User: The target is a DUF3037 domain-containing protein from Bacteroidales: MQGKHLYEYAVIRLVPKVEREEFFNVGVILFSKKANFIKSVCLVNEEKLKLYVSEVDRELVFAHLDVFNKICSGSKDGGPIAQLDVPERFRWLTAVRSSCIQTSRPHAGFSDDLDRTLERLFKELVL

The starting design is an 85-residue minibinder: MKEKKRELKKLIEILLEKKKKGEFSKEDRKIYKEKLRELRKYFLKKGLPEKAFFVFLFSLGVQSLEVSEEMIKFFIKWLEKEIKK

Structure prediction before any mutation:
Amino acid sequence: MQGKHLYEYAVIRLVPKVEREEFFNVGVILFSKKANFIKSVCLVNEEKLKLYVSEVDRELVFAHLDVFNKICSGSKDGGPIAQLDVPERFRWLTAVRSSCIQTSRPHAGFSDDLDRTLERLFKELVL
Amino acid sequence: MKEKKRELKKLIEILLEKKKKGEFSKEDRKIYKEKLRELRKYFLKKGLPEKAFFVFLFSLGVQSLEVSEEMIKFFIKWLEKEIKK
């Protein structure tokens, strides 16, 4: 038991038009407080995105995801949120429900390899 | 844009006081929505998407009534720095 880390993950969703209550998954964010771990993996299915071309500003979507990833990495160009500590970054990234990019509610689990868990969740939920 | 940022800062300071008193309501959200949208568009036009995204996240927290006092204080402090620039 001692080799396992408590983690929380959320699915990152693209919501082309809120009124239609449709979305598709474009990524996963995974966080562990004790491991001081936060990481996201994103992939937008371009064929699905094309189905919504009239409802979605493609440039805005990719800019949004790019900033999302910069906040996870703590990059200098990720803005003021990227400069917060890891738990605060996760809180900000998952607290918000928007018209374009949203997350699911966080889900808890235990893992002895957070990177492998993130990869598995990404394959299962996004690909 | 400097004067619009000062006006917004004053409005957000009022938001903080309402939040502290438990008086922040659905009707209060309308004033902030448009002002924050204008600021977001400004940063997008200036090629500063990371700042535009931060403004966007703050606005969503305000609209959902999930913004905390800590988040409001953080935004005020950040906006004050942006005004002095």

What is the binding site like?

Advisor: It spans helical target residues, including Leu60, His64, Val67, Ile71, Pro80, Ile81 and Trp92, and loop residues such as Leu84 and Val96 through Ser99. The starting binder has no reliable placement on the target. Every structure and shift in binding here is computed, not measured.

User: Does tyrosine in place of the binder's Arg40 help or hurt?

Advisor: It is predicted to help, and this design becomes the baseline. The binder now has a defined position, with Tyr40 in helix 2 resting against target His64 and hydrogen-bonding to it. A ring bearing a hydroxyl plausibly suits histidine, which is both aromatic and polar.

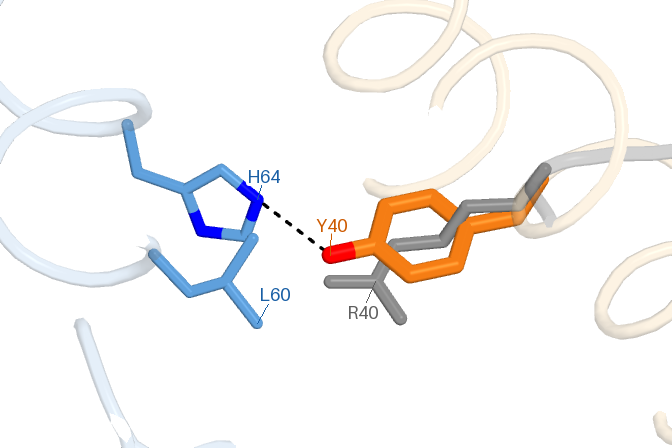
Tyrosine (orange) in place of Arg40 (gray), with target Leu60 and His64 (blue). Only one of the repeated predictions is pictured each time, with dashes for its possible hydrogen bonds; the text goes by what most predictions agree on, which may be fewer bonds.

User: What consequence do asparagine in place of Lys51 and tyrosine in place of Phe74 have?

Advisor: Predicted binding becomes stronger, and both are kept. In helix 3, Asn51 grazes target Pro80, where lysine had no lasting contact. In helix 4, Tyr74 retains target Pro80 and Leu84, loses Trp92 and hydrogen-bonds to Pro80's backbone. Neither change can be credited alone.

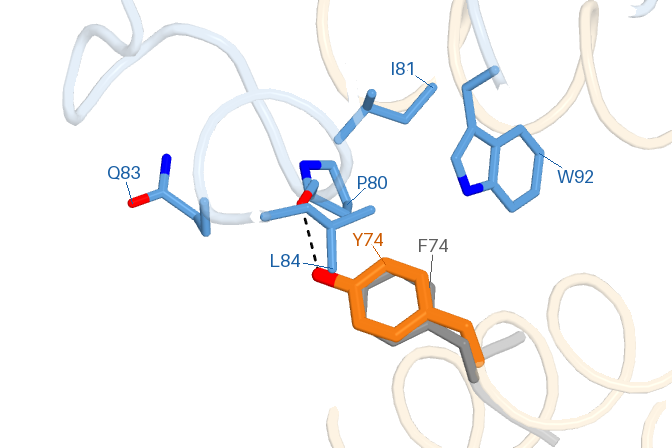
Tyrosine in place of Phe74, with target Pro80, Leu84 and Trp92.

User: Evaluate leucine in place of Trp78 against the baseline.

Advisor: It is expected to underperform badly. Trp78 in helix 4 lies against target Pro80, and with leucine the binder cannot be placed reliably. Proline often stacks on aromatic rings, a surface leucine lacks.

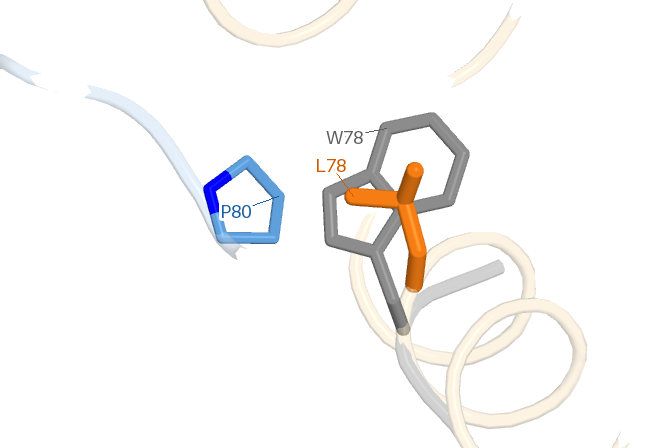
Leucine in place of Trp78, overlaid on the earlier pose beside target Pro80.

User: I need a binder at least as good as the baseline. Does threonine in place of Phe53 clear that bar?

Advisor: No, it is predicted to fall short. Phe53 in helix 3 spans target His64, Val67, Phe68 and Ile71. Threonine hydrogen-bonds to His64 and keeps Val67, but seems too short to cover this largely hydrophobic patch.

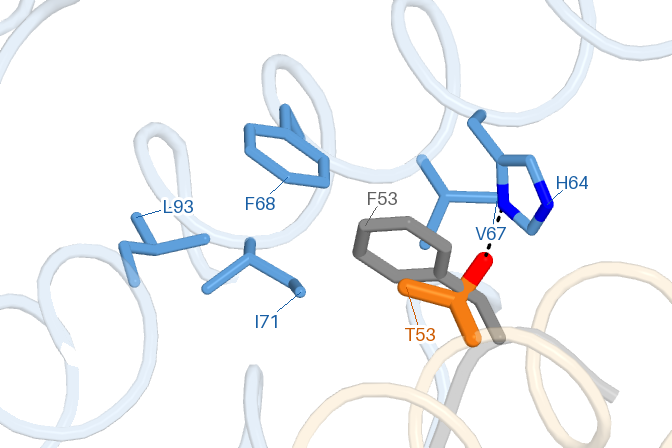
Threonine in place of Phe53, with target His64, Val67, Phe68 and Ile71.

User: Up, down or flat: where does binding go with proline in place of Tyr40 and valine in place of Leu44?

Advisor: Sharply down, in the prediction. The original helix 2 residues meet target His64 and Leu60 respectively, while this design has no dependable placement. Proline may disrupt the helix and valine has less reach, but their effects are not separated.

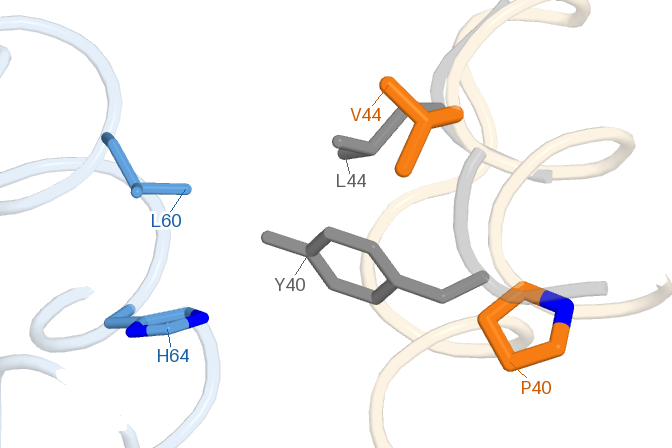
Proline in place of Tyr40 and valine in place of Leu44, with target Leu60 and His64.

User: Do glutamine in place of Glu66 and tryptophan in place of Tyr74 help or hurt?

Advisor: They hurt predicted binding greatly. The binder's loop residue Glu66 skims target Ala95 and Arg97, and its Tyr74 sits against target Pro80 and Leu84. With both replaced, placement becomes uncertain. Tryptophan's bulk or the lost charge could be responsible.

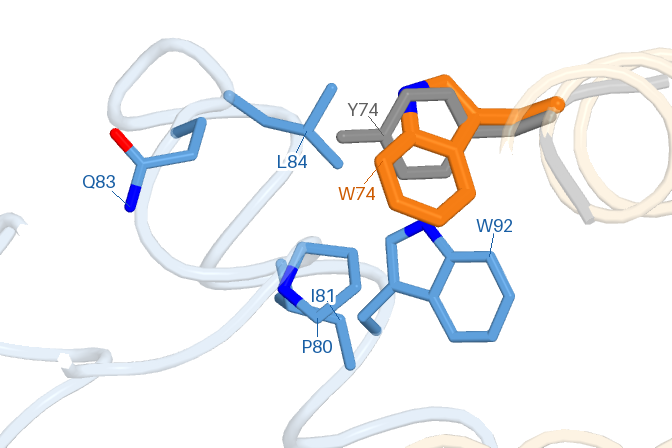
Tryptophan in place of Tyr74, overlaid on the earlier pose with target Pro80, Leu84 and Trp92.

User: What follows from glycine in place of Glu50 and serine in place of Phe56?

Advisor: Modelled binding strengthens, so both helix 3 changes join the baseline. Glu50 meets target Val67, Asp77 and Gly78 and forms a salt bridge with Lys70, whereas glycine just brushes Val67 and Asp77 through Pro80. Serine gives up phenylalanine's contacts with target His64 and Ser99. Binder Pro49 gains target Val67, while binder Tyr40 loses its packing. Glycine may let the helix settle more comfortably.

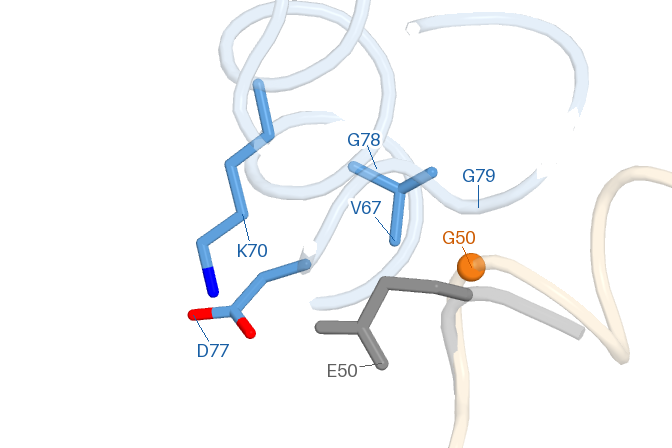
Glycine in place of Glu50, with target Val67, Lys70, Asp77 and Gly78.

User: How does glutamine in place of Gly50 compare with the baseline?

Advisor: It is predicted to do far worse. Glutamine presses against target Gly78 and Gly79, which glycine only skims, and binder Tyr40 regains packing against target His64. Despite the added contact, there may be too little room for a side chain.

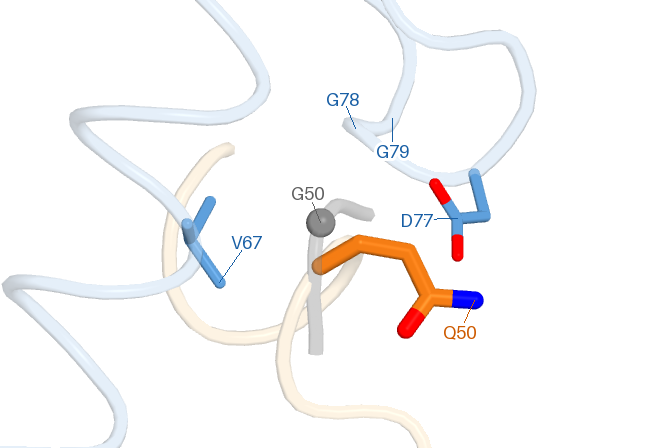
Glutamine in place of Gly50, with target Gly78 and Gly79.

User: Does a design with valine in place of both Phe53 and Phe58 at least match the baseline?

Advisor: No, it falls far short in the prediction, with no trustworthy placement. In helix 3, Phe53 covers target His64, Val67, Ile71 and Ile81, while Phe58 has no persistent target contact. Valine is small and a poor helix former, so both interface and fold may suffer.

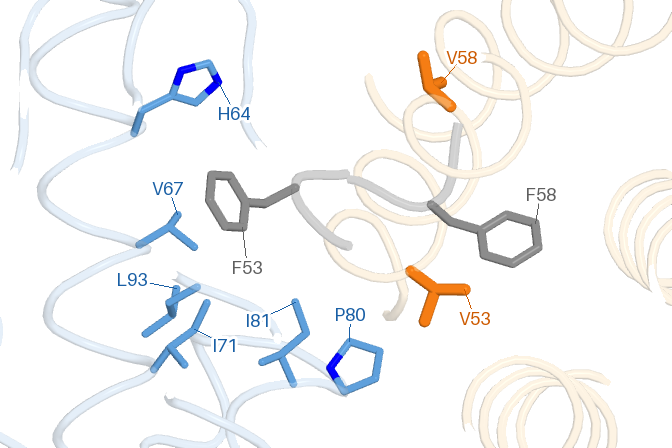
Valine in place of Phe53 and Phe58, overlaid on the earlier pose with target His64, Val67, Ile71 and Ile81.

User: Up, down or flat for glutamate in place of Gly50?

Advisor: Down, as modelled. Glutamate restores the salt bridge to target Lys70 and leans on Val67 and Gly78, while binder Met71 picks up target Arg91. This reversal isolates glycine's advantage, suggesting that a close fit matters more than the charge pair.

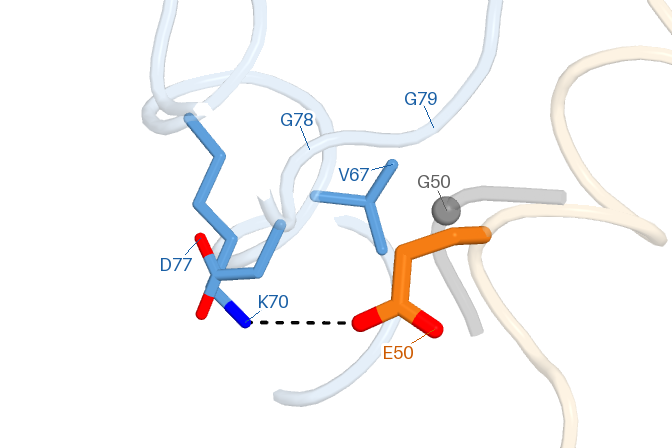
Glutamate in place of Gly50, with target Val67, Lys70 and Gly78.

User: Do valine in place of Gly50 and aspartate in place of Leu57 help or hurt?

Advisor: They are predicted to hurt severely, leaving the binder's position unresolved. Leu57 in helix 3 nestles against target Trp92 and Val96, where burying a charge would probably be costly. Valine may also crowd the target near Gly78.

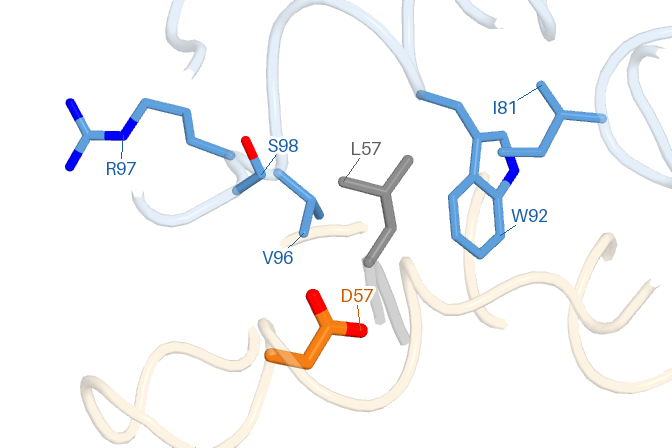
Aspartate in place of Leu57, overlaid on the earlier pose with target Trp92 and Val96.

User: What does alanine in place of Glu66 do to binding?

Advisor: Computed binding becomes much weaker, and no convincing placement remains. This loop glutamate has no stable target contact in the baseline, so the contacts do not explain the loss.

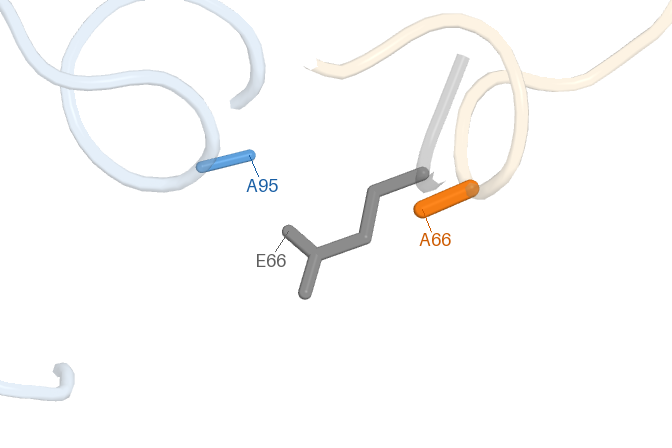
Alanine in place of Glu66, overlaid on the earlier pose with target Ala95.

User: Evaluate phenylalanine in place of Tyr74.

Advisor: It is expected to outperform the baseline, and is kept. Removing the hydroxyl sacrifices the hydrogen bond to target Pro80, but the ring holds Pro80 and Leu84 and regains Trp92, suggesting a nonpolar preference. Binder Gly50 gains a backbone hydrogen bond with target Asp77, and binder Glu70 meets target Trp92, while binder Pro49 and Phe54 lose target Val67 and Trp92 respectively. The earlier paired gain may therefore have come from Asn51.

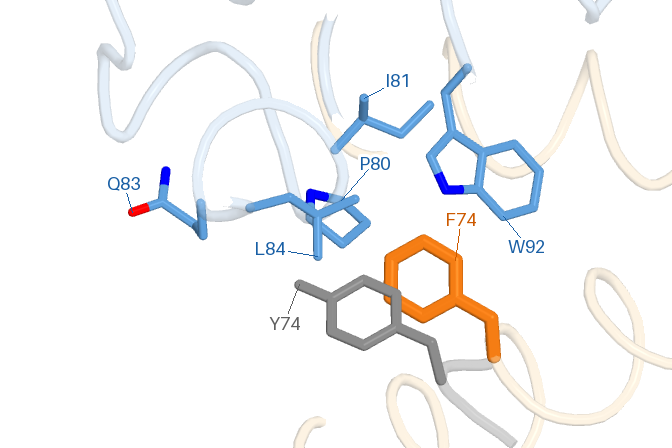
Phenylalanine in place of Tyr74, with target Pro80, Leu84 and Trp92.

User: With leucine in place of Phe54 and serine in place of Glu70, is the design at least as good?

Advisor: No, predicted binding falls far below the baseline. In helix 3, Leu54 keeps target Pro80 and Ile81 and adds Trp92. In helix 4, Ser70 trades a salt bridge with target Arg91 for a hydrogen bond, losing contact with Trp92 and the like-charged Glu88. Losing either the ring or the salt bridge could matter.

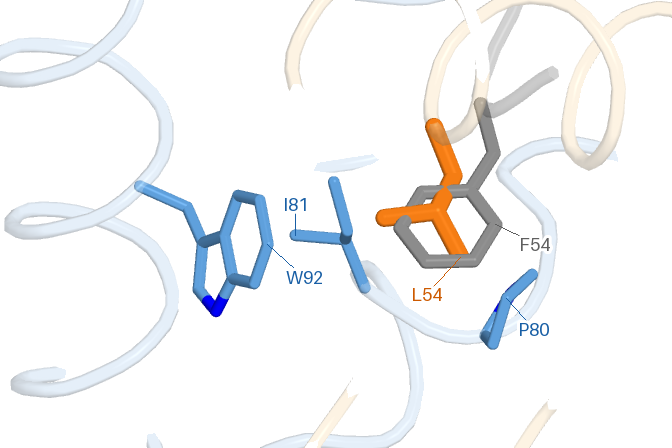
Leucine in place of Phe54, with target Pro80, Ile81 and Trp92.

User: Up, down or flat for leucine in place of Ser56 and alanine in place of the binder's Leu60?

Advisor: Up, by prediction, and both helix 3 changes carry forward. Leu56 grazes target His64, as serine does, and also Ser99. Ala60 stays against target Ser98 and adds a backbone hydrogen bond, perhaps because it can approach more closely. Binder Tyr40 hydrogen-bonds to target His64, and binder Pro49 and Phe54 recover their lost contacts, while those just gained by Gly50 and Glu70 disappear. The credit cannot be divided.

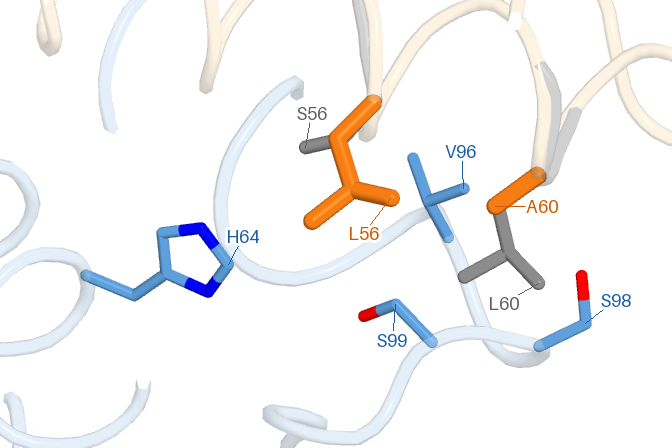
Leucine in place of Ser56 and alanine in place of Leu60, with the old binder overlaid on the new pose beside target His64, Ser98 and Ser99.

User: Does arginine in place of both Phe53 and Glu66 help or hurt?

Advisor: Neither: predicted binding is about the same, and the baseline stays. Arg53 keeps target Val67 but exchanges His64 and Ile71 for salt bridges with Asp66 and Asp77. Arg66 turns light contact into a hydrogen bond to target Ala95's backbone and packing against Arg97. Nearby positive charges on target Lys70 and Arg97, and the loss of binder Tyr40's hydrogen bond, may offset these gains.

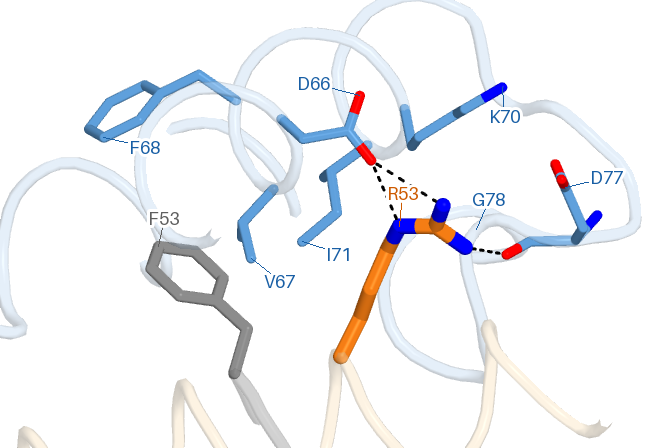
Arginine in place of Phe53, with target Asp66, Val67, Lys70 and Asp77.

User: What consequence do methionine in place of Phe53 and phenylalanine in place of Leu57 have?

Advisor: Modelled binding becomes far weaker. Met53 keeps target His64 and Val67 but loses Ile71. Phe57 leaves target Val96 for Ile81, Trp92 and Leu93. The redistributed bulk may fit poorly, though either change could dominate.

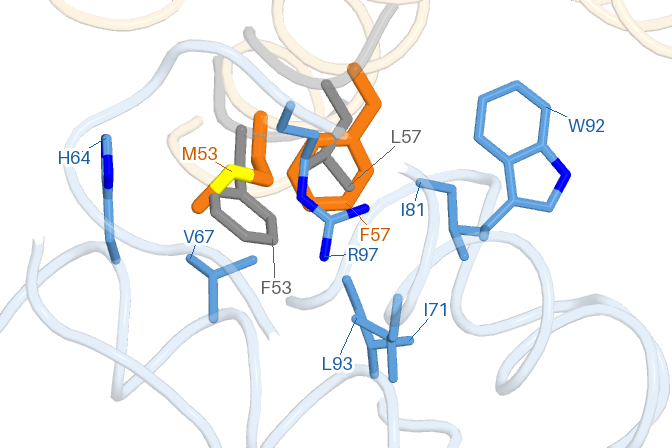
Methionine in place of Phe53 and phenylalanine in place of Leu57, with target His64, Val67, Ile71, Ile81 and Trp92.

User: Which design is best overall?

Advisor: The current baseline: MKEKKRELKKLIEILLEKKKKGEFSKEDRKIYKEKLRELYKYFLKKGLPGNAFFVLLFSAGVQSLEVSEEMIKFFIKWLEKEIKK

It differs from the start by carrying Tyr40, Gly50, Asn51, Leu56 and Ala60. Its predicted binding is far better, and its interface is modelled with confidence.

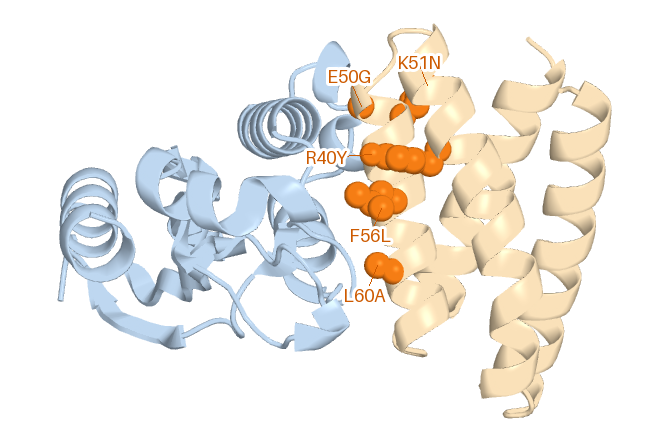
The final complex, with the target pale blue, the binder pale orange and side chains that differ from the start as orange spheres.

User: What does this target want from a binder?

Advisor: The predictions favor an aromatic core: binder Phe53 across target His64, Val67 and Ile71, and binder Phe54, Phe74 and Trp78 around target Pro80. Nonpolar binder residues Leu44, Pro49, Leu57 and Met71 meet target Leu60, Val67, Val96 and Trp92 respectively. Binder Tyr40 hydrogen-bonds to target His64, and the small Ala60 does so through backbone to target Ser98.

The predictions also favor glycine at binder position 50 and, for unclear reasons, glutamate over alanine at 66. They disfavor a short side chain at 53, a hydroxyl on the ring at 74 and leucine at 78. Proline at 40 and a charge at 57 look risky, though each appears only alongside another change. An extra hydrogen bond or salt bridge does not reliably make up for a poorer fit.